The starting design was a 93-residue helical minibinder against the putative mRNA interferase YoeB from Bacteroidota.

Target sequence: MYEVVLSKEAIEDYRELKHSHNAAFTKRIDRMLHQLEDTPTQGIGQPEPLKHQRSGYWSRRIDRPNRLVYRIDDETMTVRVESLIGHYED

Starting design: QETLAELLEELGEKEFDLEDLIGEEDENGEVIKLQIELETAELEVFKWEKAARKAKSKKIKKEAAKEAKKLKKKADKLADEWDDLEEEVLANQ

All structures were computer models, and every effect on binding was predicted from them rather than measured.

The binder's Glu2 and Leu4 made backbone hydrogen bonds with a target strand, while the leucines of helix 1 lay against target Val4, Tyr14, Leu33 and His34. On helix 3, Glu39 and Glu42 paired with target Arg28. On helix 4, Trp82 sat among target Phe25, Arg28, Ile62 and Asp63, and acidic side chains surrounded target Arg64. This design was the first baseline, and substitutions were carried forward only when a mutant beat the baseline.

## Mutant 1: Asn28

With phenylalanine in place of Asn28, the predicted grip was no tighter or looser than before. The ring reached from helix 3 to target Asn22, where asparagine had made no lasting contact, but the added packing brought no net benefit.

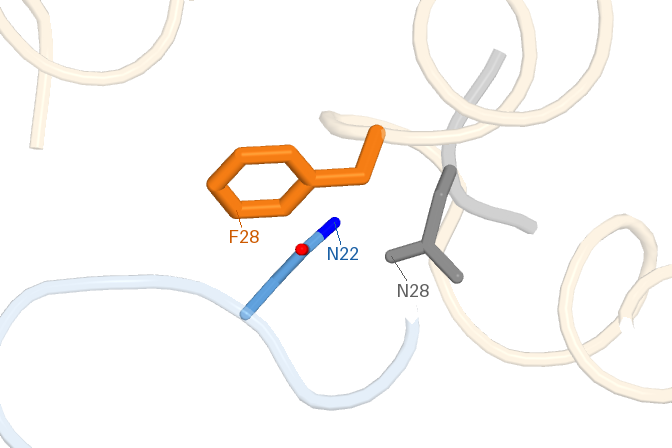
Phenylalanine (orange) in place of Asn28 (gray), with target Asn22 (blue). The close-ups each come from a single predicted structure, whose polar contacts are dashed; the discussion ignores those that don't recur across predictions.

## Mutant 2: Val31 and Glu39

With isoleucine in place of Val31 and aspartate in place of Glu39, the design was predicted to bind far worse. Ile31 met target Ala24. Asp39 kept the salt bridges to target Arg28 and Arg31 but stopped packing against Arg28. Its shorter reach may have hurt, though neither substitution was tested alone.

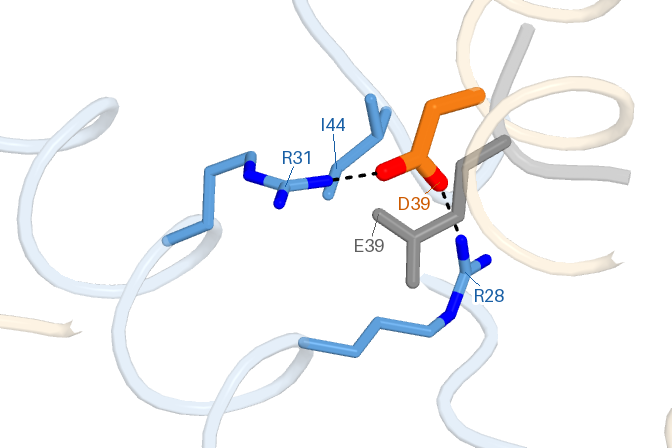
Aspartate in place of Glu39, with target Arg28, Arg31 and Ile44.

## Mutant 3: Glu13 and Glu86

Glutamine in place of Glu13, with aspartate in place of Glu86, underperformed the baseline in prediction. Position 13 traded its salt bridge with target Lys18 for a hydrogen bond to target Tyr14. The shorter Asp86 lost target Phe25 yet stayed near the like charge of target Asp63. Either change could have been responsible.

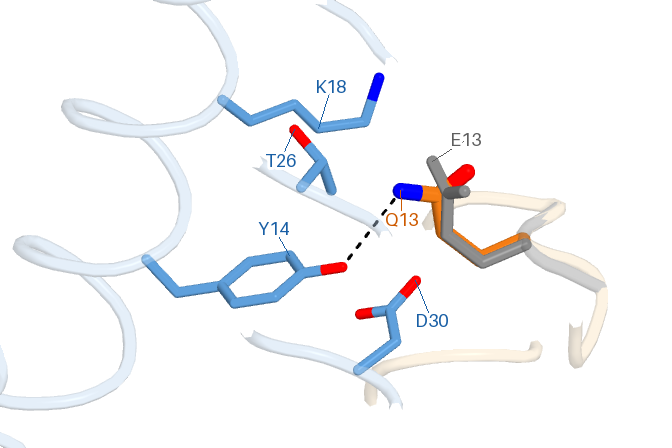
Glutamine in place of Glu13, with target Tyr14, Lys18, Thr26 and Asp30.

## Mutant 4: Leu11 and Phe46

With phenylalanine in place of Leu11 and leucine in place of Phe46, the binder gained predicted affinity. Leu11 had touched only target Tyr14, whereas the ring also covered target Arg15 and Lys18. Position 46 still met target Gln42. Broader packing from helix 1 was a plausible but unisolated cause, and both substitutions entered the baseline.

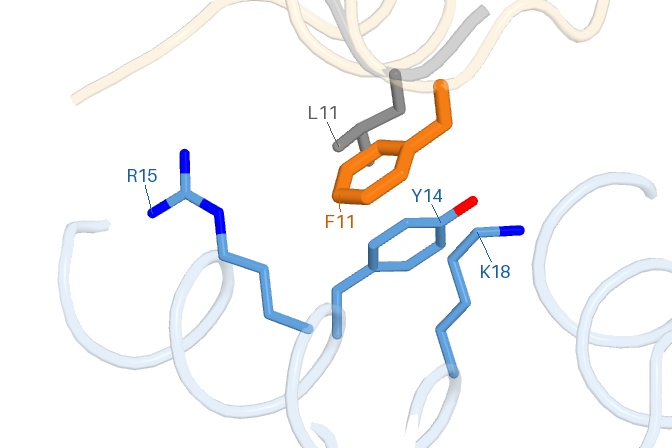
Phenylalanine in place of Leu11, with target Tyr14, Arg15 and Lys18.

## Mutant 5: Leu7 and Leu43

Methionine in place of Leu7 and histidine in place of Leu43 left the modelled grip about the same. Met7 added target Ile11 to its contacts, and His43 rested on target Ile44 as leucine had. Losing the salt bridge from Glu10 to target Arg15 may have offset any gain.

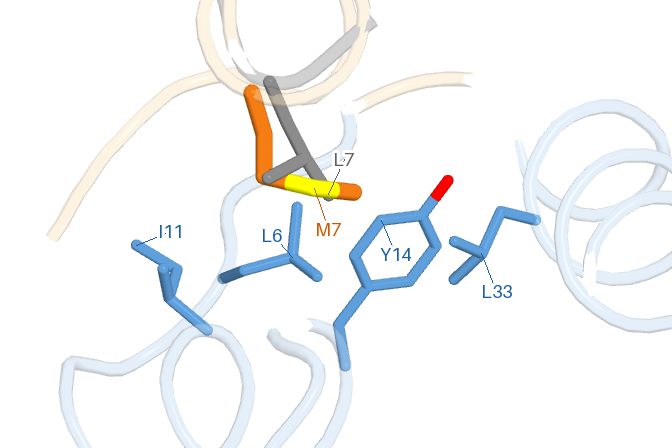
Methionine in place of Leu7, with target Leu6, Ile11, Tyr14 and Leu33.

## Mutant 6: Leu18 and Leu46

With lysine in place of Leu18 and alanine in place of Leu46, the design was expected to bind about as well. Position 18 lost a glancing contact with target Arg31, and Ala46 fell short of target Gln42, suggesting that neither leucine contributed much.

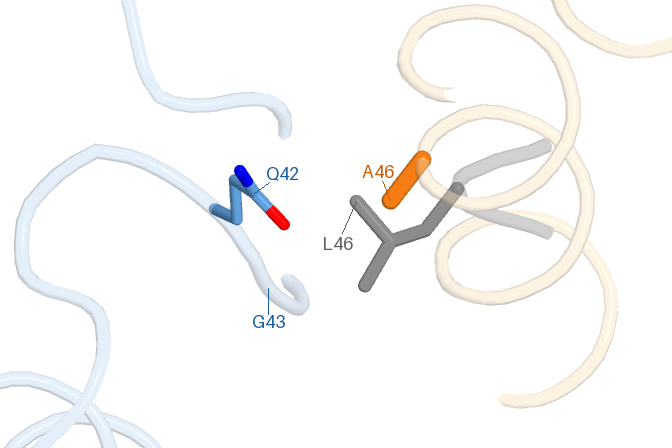
Alanine in place of Leu46, with target Gln42 and Gly43.

## Mutant 7: Asn28

Threonine in place of Asn28 matched the baseline in prediction. Both small polar side chains merely brushed target Asn22. Together with the phenylalanine result, this suggested a tolerant position at the rim.

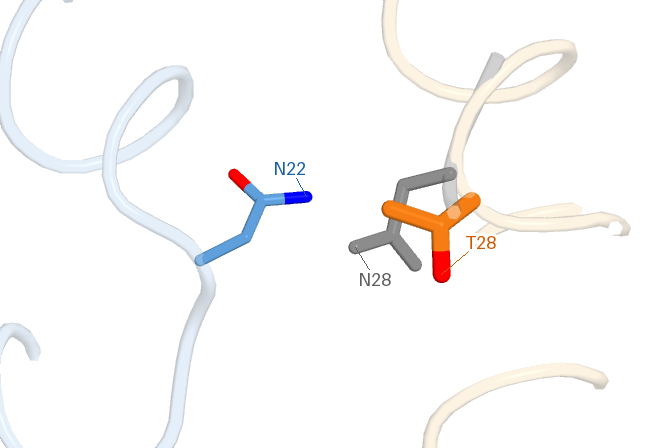
Threonine in place of Asn28, with target Asn22.

## Mutant 8: Leu4 and Glu42

With isoleucine in place of Leu4 and proline in place of Glu42, predicted affinity fell sharply. The binder could not be placed reliably, so its new contacts were unknown. Proline removed a partner for target Arg28 and may have distorted helix 3, while the beta-branched isoleucine may have fitted poorly against target Val4 and Leu33.

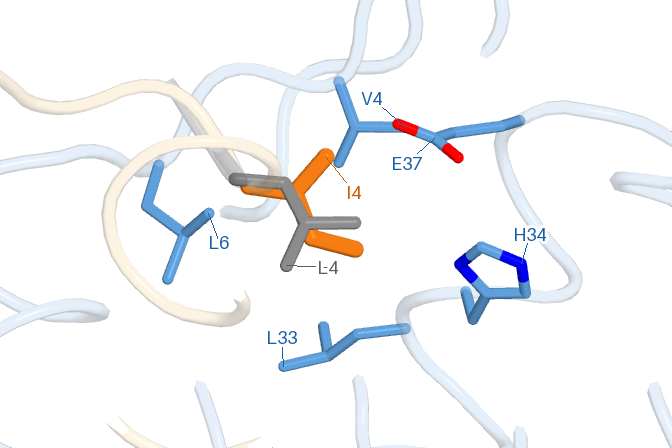
Isoleucine in place of Leu4, with target Val4, Leu6, Leu33, His34 and Glu37.

## Mutant 9: Ile32

Arginine in place of Ile32 made the predicted grip far looser. It still lay against target Ala24, but Trp82 lost target Ile62 and Leu90 lost target His21. A long, positive side chain may have unsettled the fit on this basic surface, although the local contact did not explain the drop.

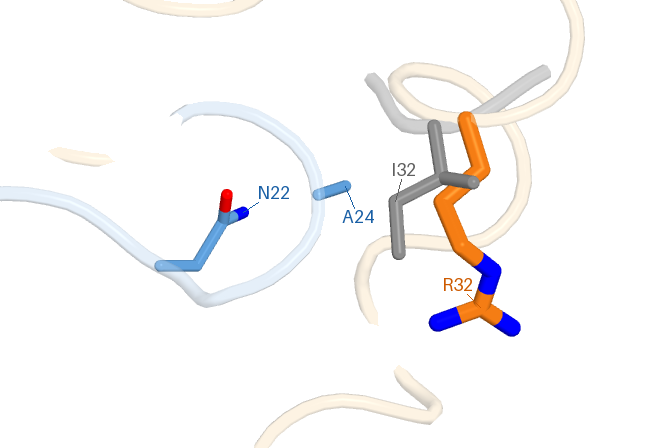
Arginine in place of Ile32, with target Asn22 and Ala24.

## Mutant 10: Glu39 and Glu42

With arginine in place of Glu39 and tyrosine in place of Glu42, the design was computed to bind far worse. No dependable model of the complex emerged. Both acids that had paired with target Arg28 were gone, and the new arginine was probably repelled there.

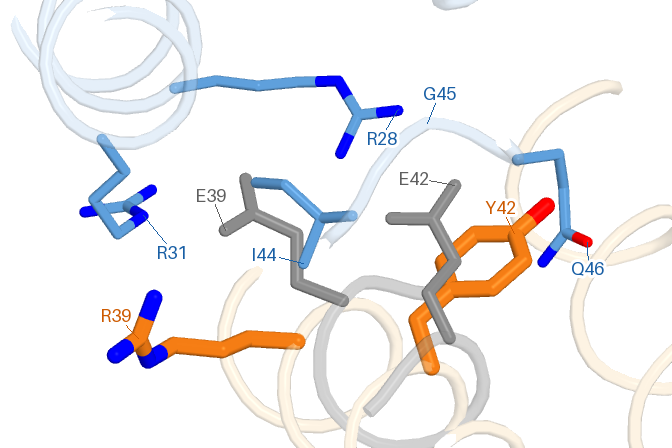
Arginine in place of Glu39 and tyrosine in place of Glu42, overlaid on the earlier pose, with target Arg28, Arg31, Ile44, Gly45 and Gln46.

## Mutant 11: Thr3

Asparagine in place of Thr3 came out level with the baseline in prediction. Threonine had only grazed the target strand from Glu3 to Leu6, and asparagine found no stable partner, so this loop side chain seemed to matter little.

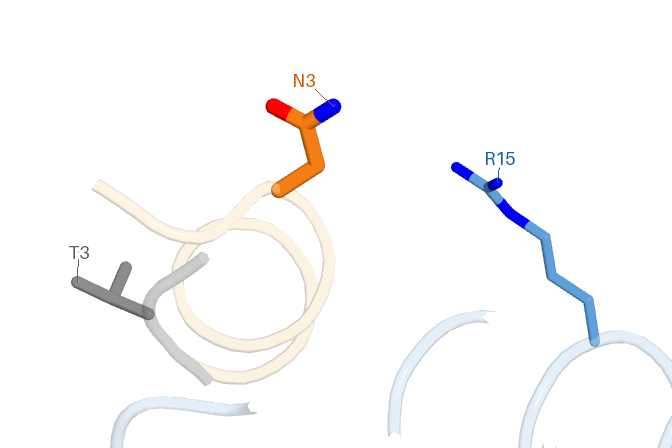
Asparagine in place of Thr3, with target Arg15 and the old binder overlaid on the new pose.

## Mutant 12: Lys14

With arginine in place of Lys14, the binder kept its predicted affinity. Neither residue engaged the target consistently from this loop, and the positive charge was preserved.

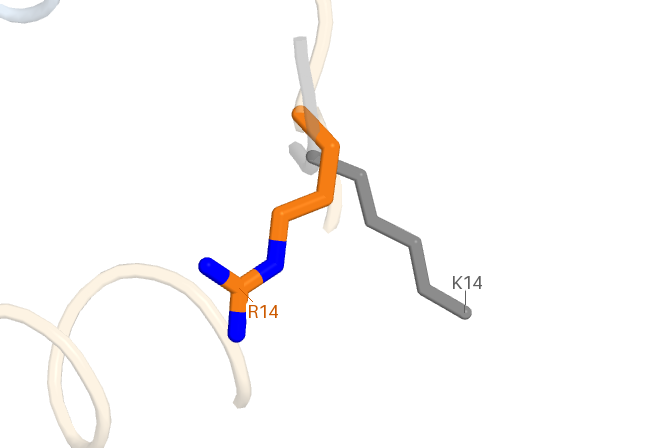
Arginine in place of Lys14, with no target residue near enough to draw.

## Mutant 13: Glu39

Lysine in place of Glu39 left the modelled grip far looser. The salt bridges to target Arg28 and Arg31 vanished, and lysine only skimmed target Gln46. The binder shifted, with its Ile32 and Gln35 leaving target Ala24. This single substitution was the clearest sign that the arginine pair favored an acid here.

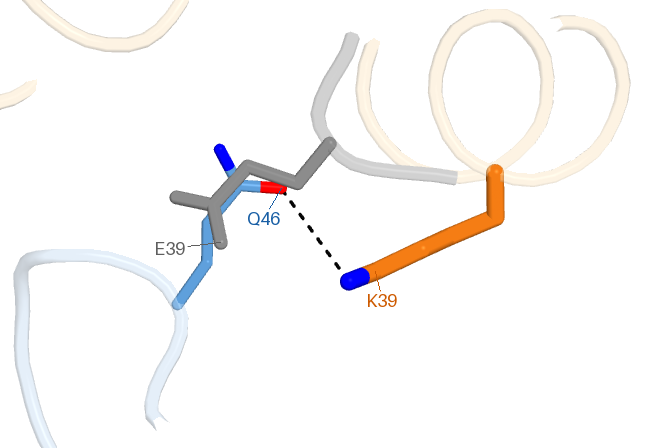
Lysine in place of Glu39, with target Gln46 and the old binder overlaid on the new pose.

## Mutant 14: Glu24 and Leu90

With tyrosine in place of Glu24 and phenylalanine in place of Leu90, the design was predicted to bind worse. Tyr24, on helix 2, gave up the salt bridge to target Lys27, while Phe90 kept target His21 and added target Asn22. The lost charge pair may have outweighed the extra packing.

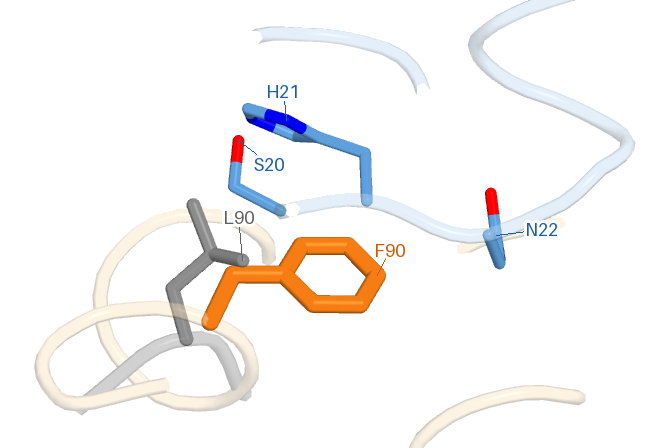
Phenylalanine in place of Leu90, with target Ser20, His21 and Asn22.

## Mutant 15: Glu42 and Lys72

Glutamine in place of Glu42, with glutamate in place of Lys72, fell far below the baseline in prediction. The binder's placement was too uncertain to read contacts. Lys72 had scarcely reached target Gln46, so losing Glu42's salt bridge to target Arg28 was the likelier cause, though it was not isolated.

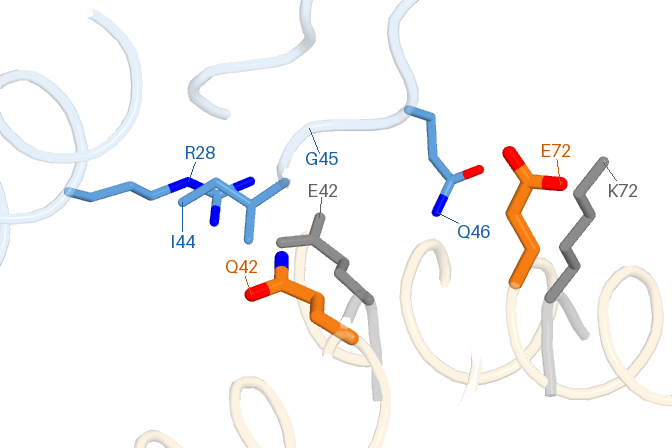
Glutamine in place of Glu42 and glutamate in place of Lys72, overlaid on the earlier pose, with target Arg28, Ile44, Gly45 and Gln46.

## Mutant 16: Phe16

With valine in place of Phe16, the binder gained computed affinity. The ring's packing against target Asp30 and His34 gave way to a backbone hydrogen bond with target Lys27. Nearby, Glu13 settled against target His34 and Lys14 against target Ala23, suggesting that the smaller residue let the loop fit better. Val16 joined the baseline.

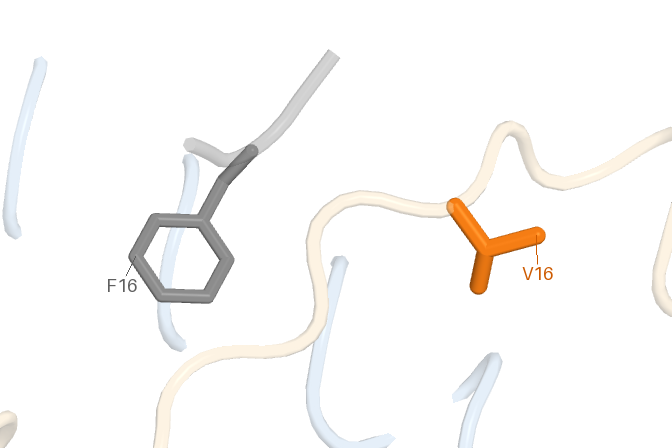
Valine in place of Phe16, with the old binder overlaid on the new pose and no target residue near enough to draw.

## Mutant 17: Glu86

Glutamine in place of Glu86 loosened the predicted grip. It kept target Phe25 and turned a like-charge approach to target Asp63 into a hydrogen bond, so the local contacts did not explain the result. Elsewhere, Asp83 moved close to that same target acid, and Glu13 and Lys14 lost their new packing.

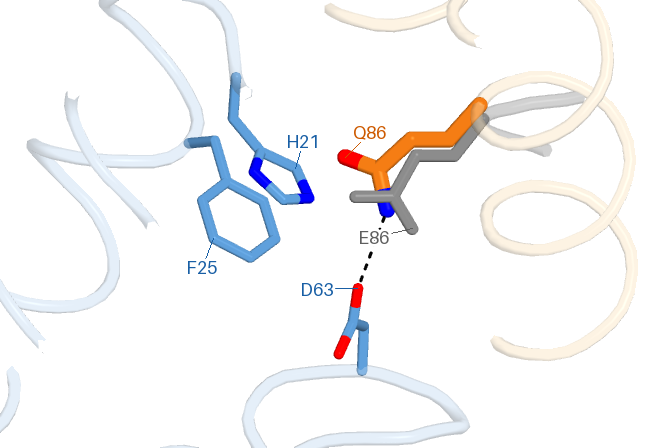
Glutamine in place of Glu86, with target His21, Phe25 and Asp63.

## Mutant 18: Lys14

With proline in place of Lys14, the design was expected to bind worse. The backbone hydrogen bond to target Lys27 survived, but contact with target Ala23 and Glu13's hydrogen bond to target His34 did not. Arginine had been tolerated on an earlier baseline, so proline's rigidity or shorter reach may have been the problem.

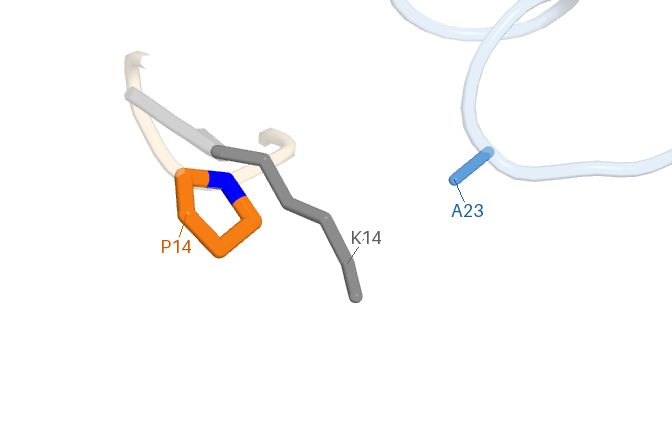
Proline in place of Lys14, with target Ala23.

## Mutant 19: Leu46 and Trp82

Phenylalanine in place of both Leu46 and Trp82 greatly underperformed the baseline in prediction. Position 46 still met target Gln42, but Phe82 lost target Arg28 and Ile62 and only grazed target Phe25 and Asp63. The smaller ring probably underfilled tryptophan's site, though position 46 may also have contributed.

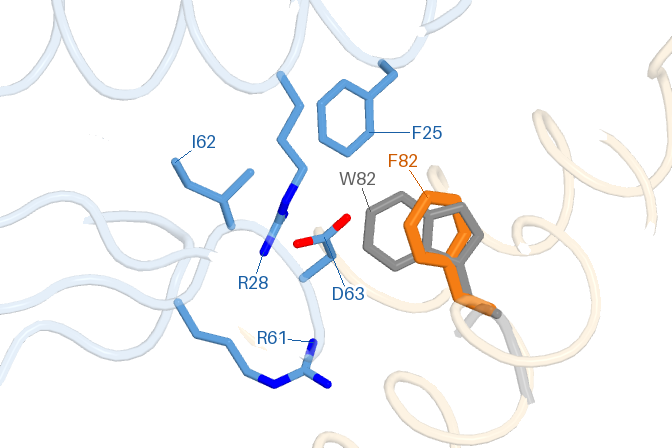
Phenylalanine in place of Trp82, with target Phe25, Arg28, Arg61, Ile62 and Asp63.

## The final design

The best design was mutant 16, which carried Phe11, Val16 and Leu46. It was predicted to bind better than the start, with a confidently modelled interface.

Final sequence: QETLAELLEEFGEKEVDLEDLIGEEDENGEVIKLQIELETAELEVLKWEKAARKAKSKKIKKEAAKEAKKLKKKADKLADEWDDLEEEVLANQ

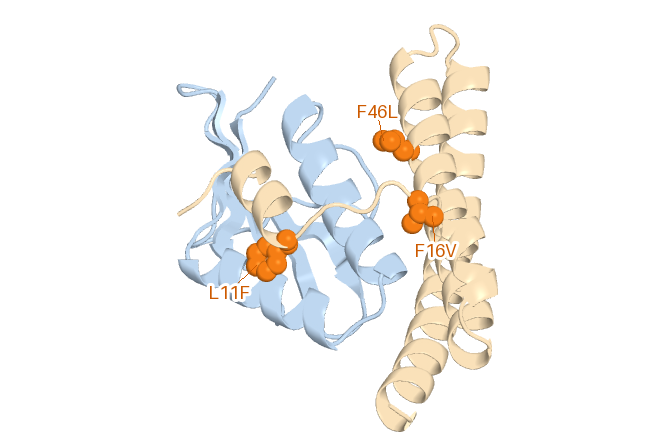
The final complex, with the target pale blue, the binder pale orange and the side chains that differ from the start as orange spheres.

The predictions favored acids facing the target's arginines, above all glutamates at binder positions 39 and 42 against the patch formed by target Arg28 and Arg31. They also favored tryptophan at 82 beside target Phe25, isoleucine over arginine at 32, valine over phenylalanine at 16, glutamate at 86 and probably an aromatic ring at 11. The strand pairing through Glu2 and Leu4 and the acids around target Arg64 persisted in the final model, but their value was never tested separately.

Binder positions 3, 18, 28 and 46 appeared tolerant. The predictions argued against positive charge at 32 or 39 and proline at 14. On the less direct evidence of paired substitutions, they also argued against shortening Glu39, removing the acid at 24 or 42, or shrinking the ring at 82.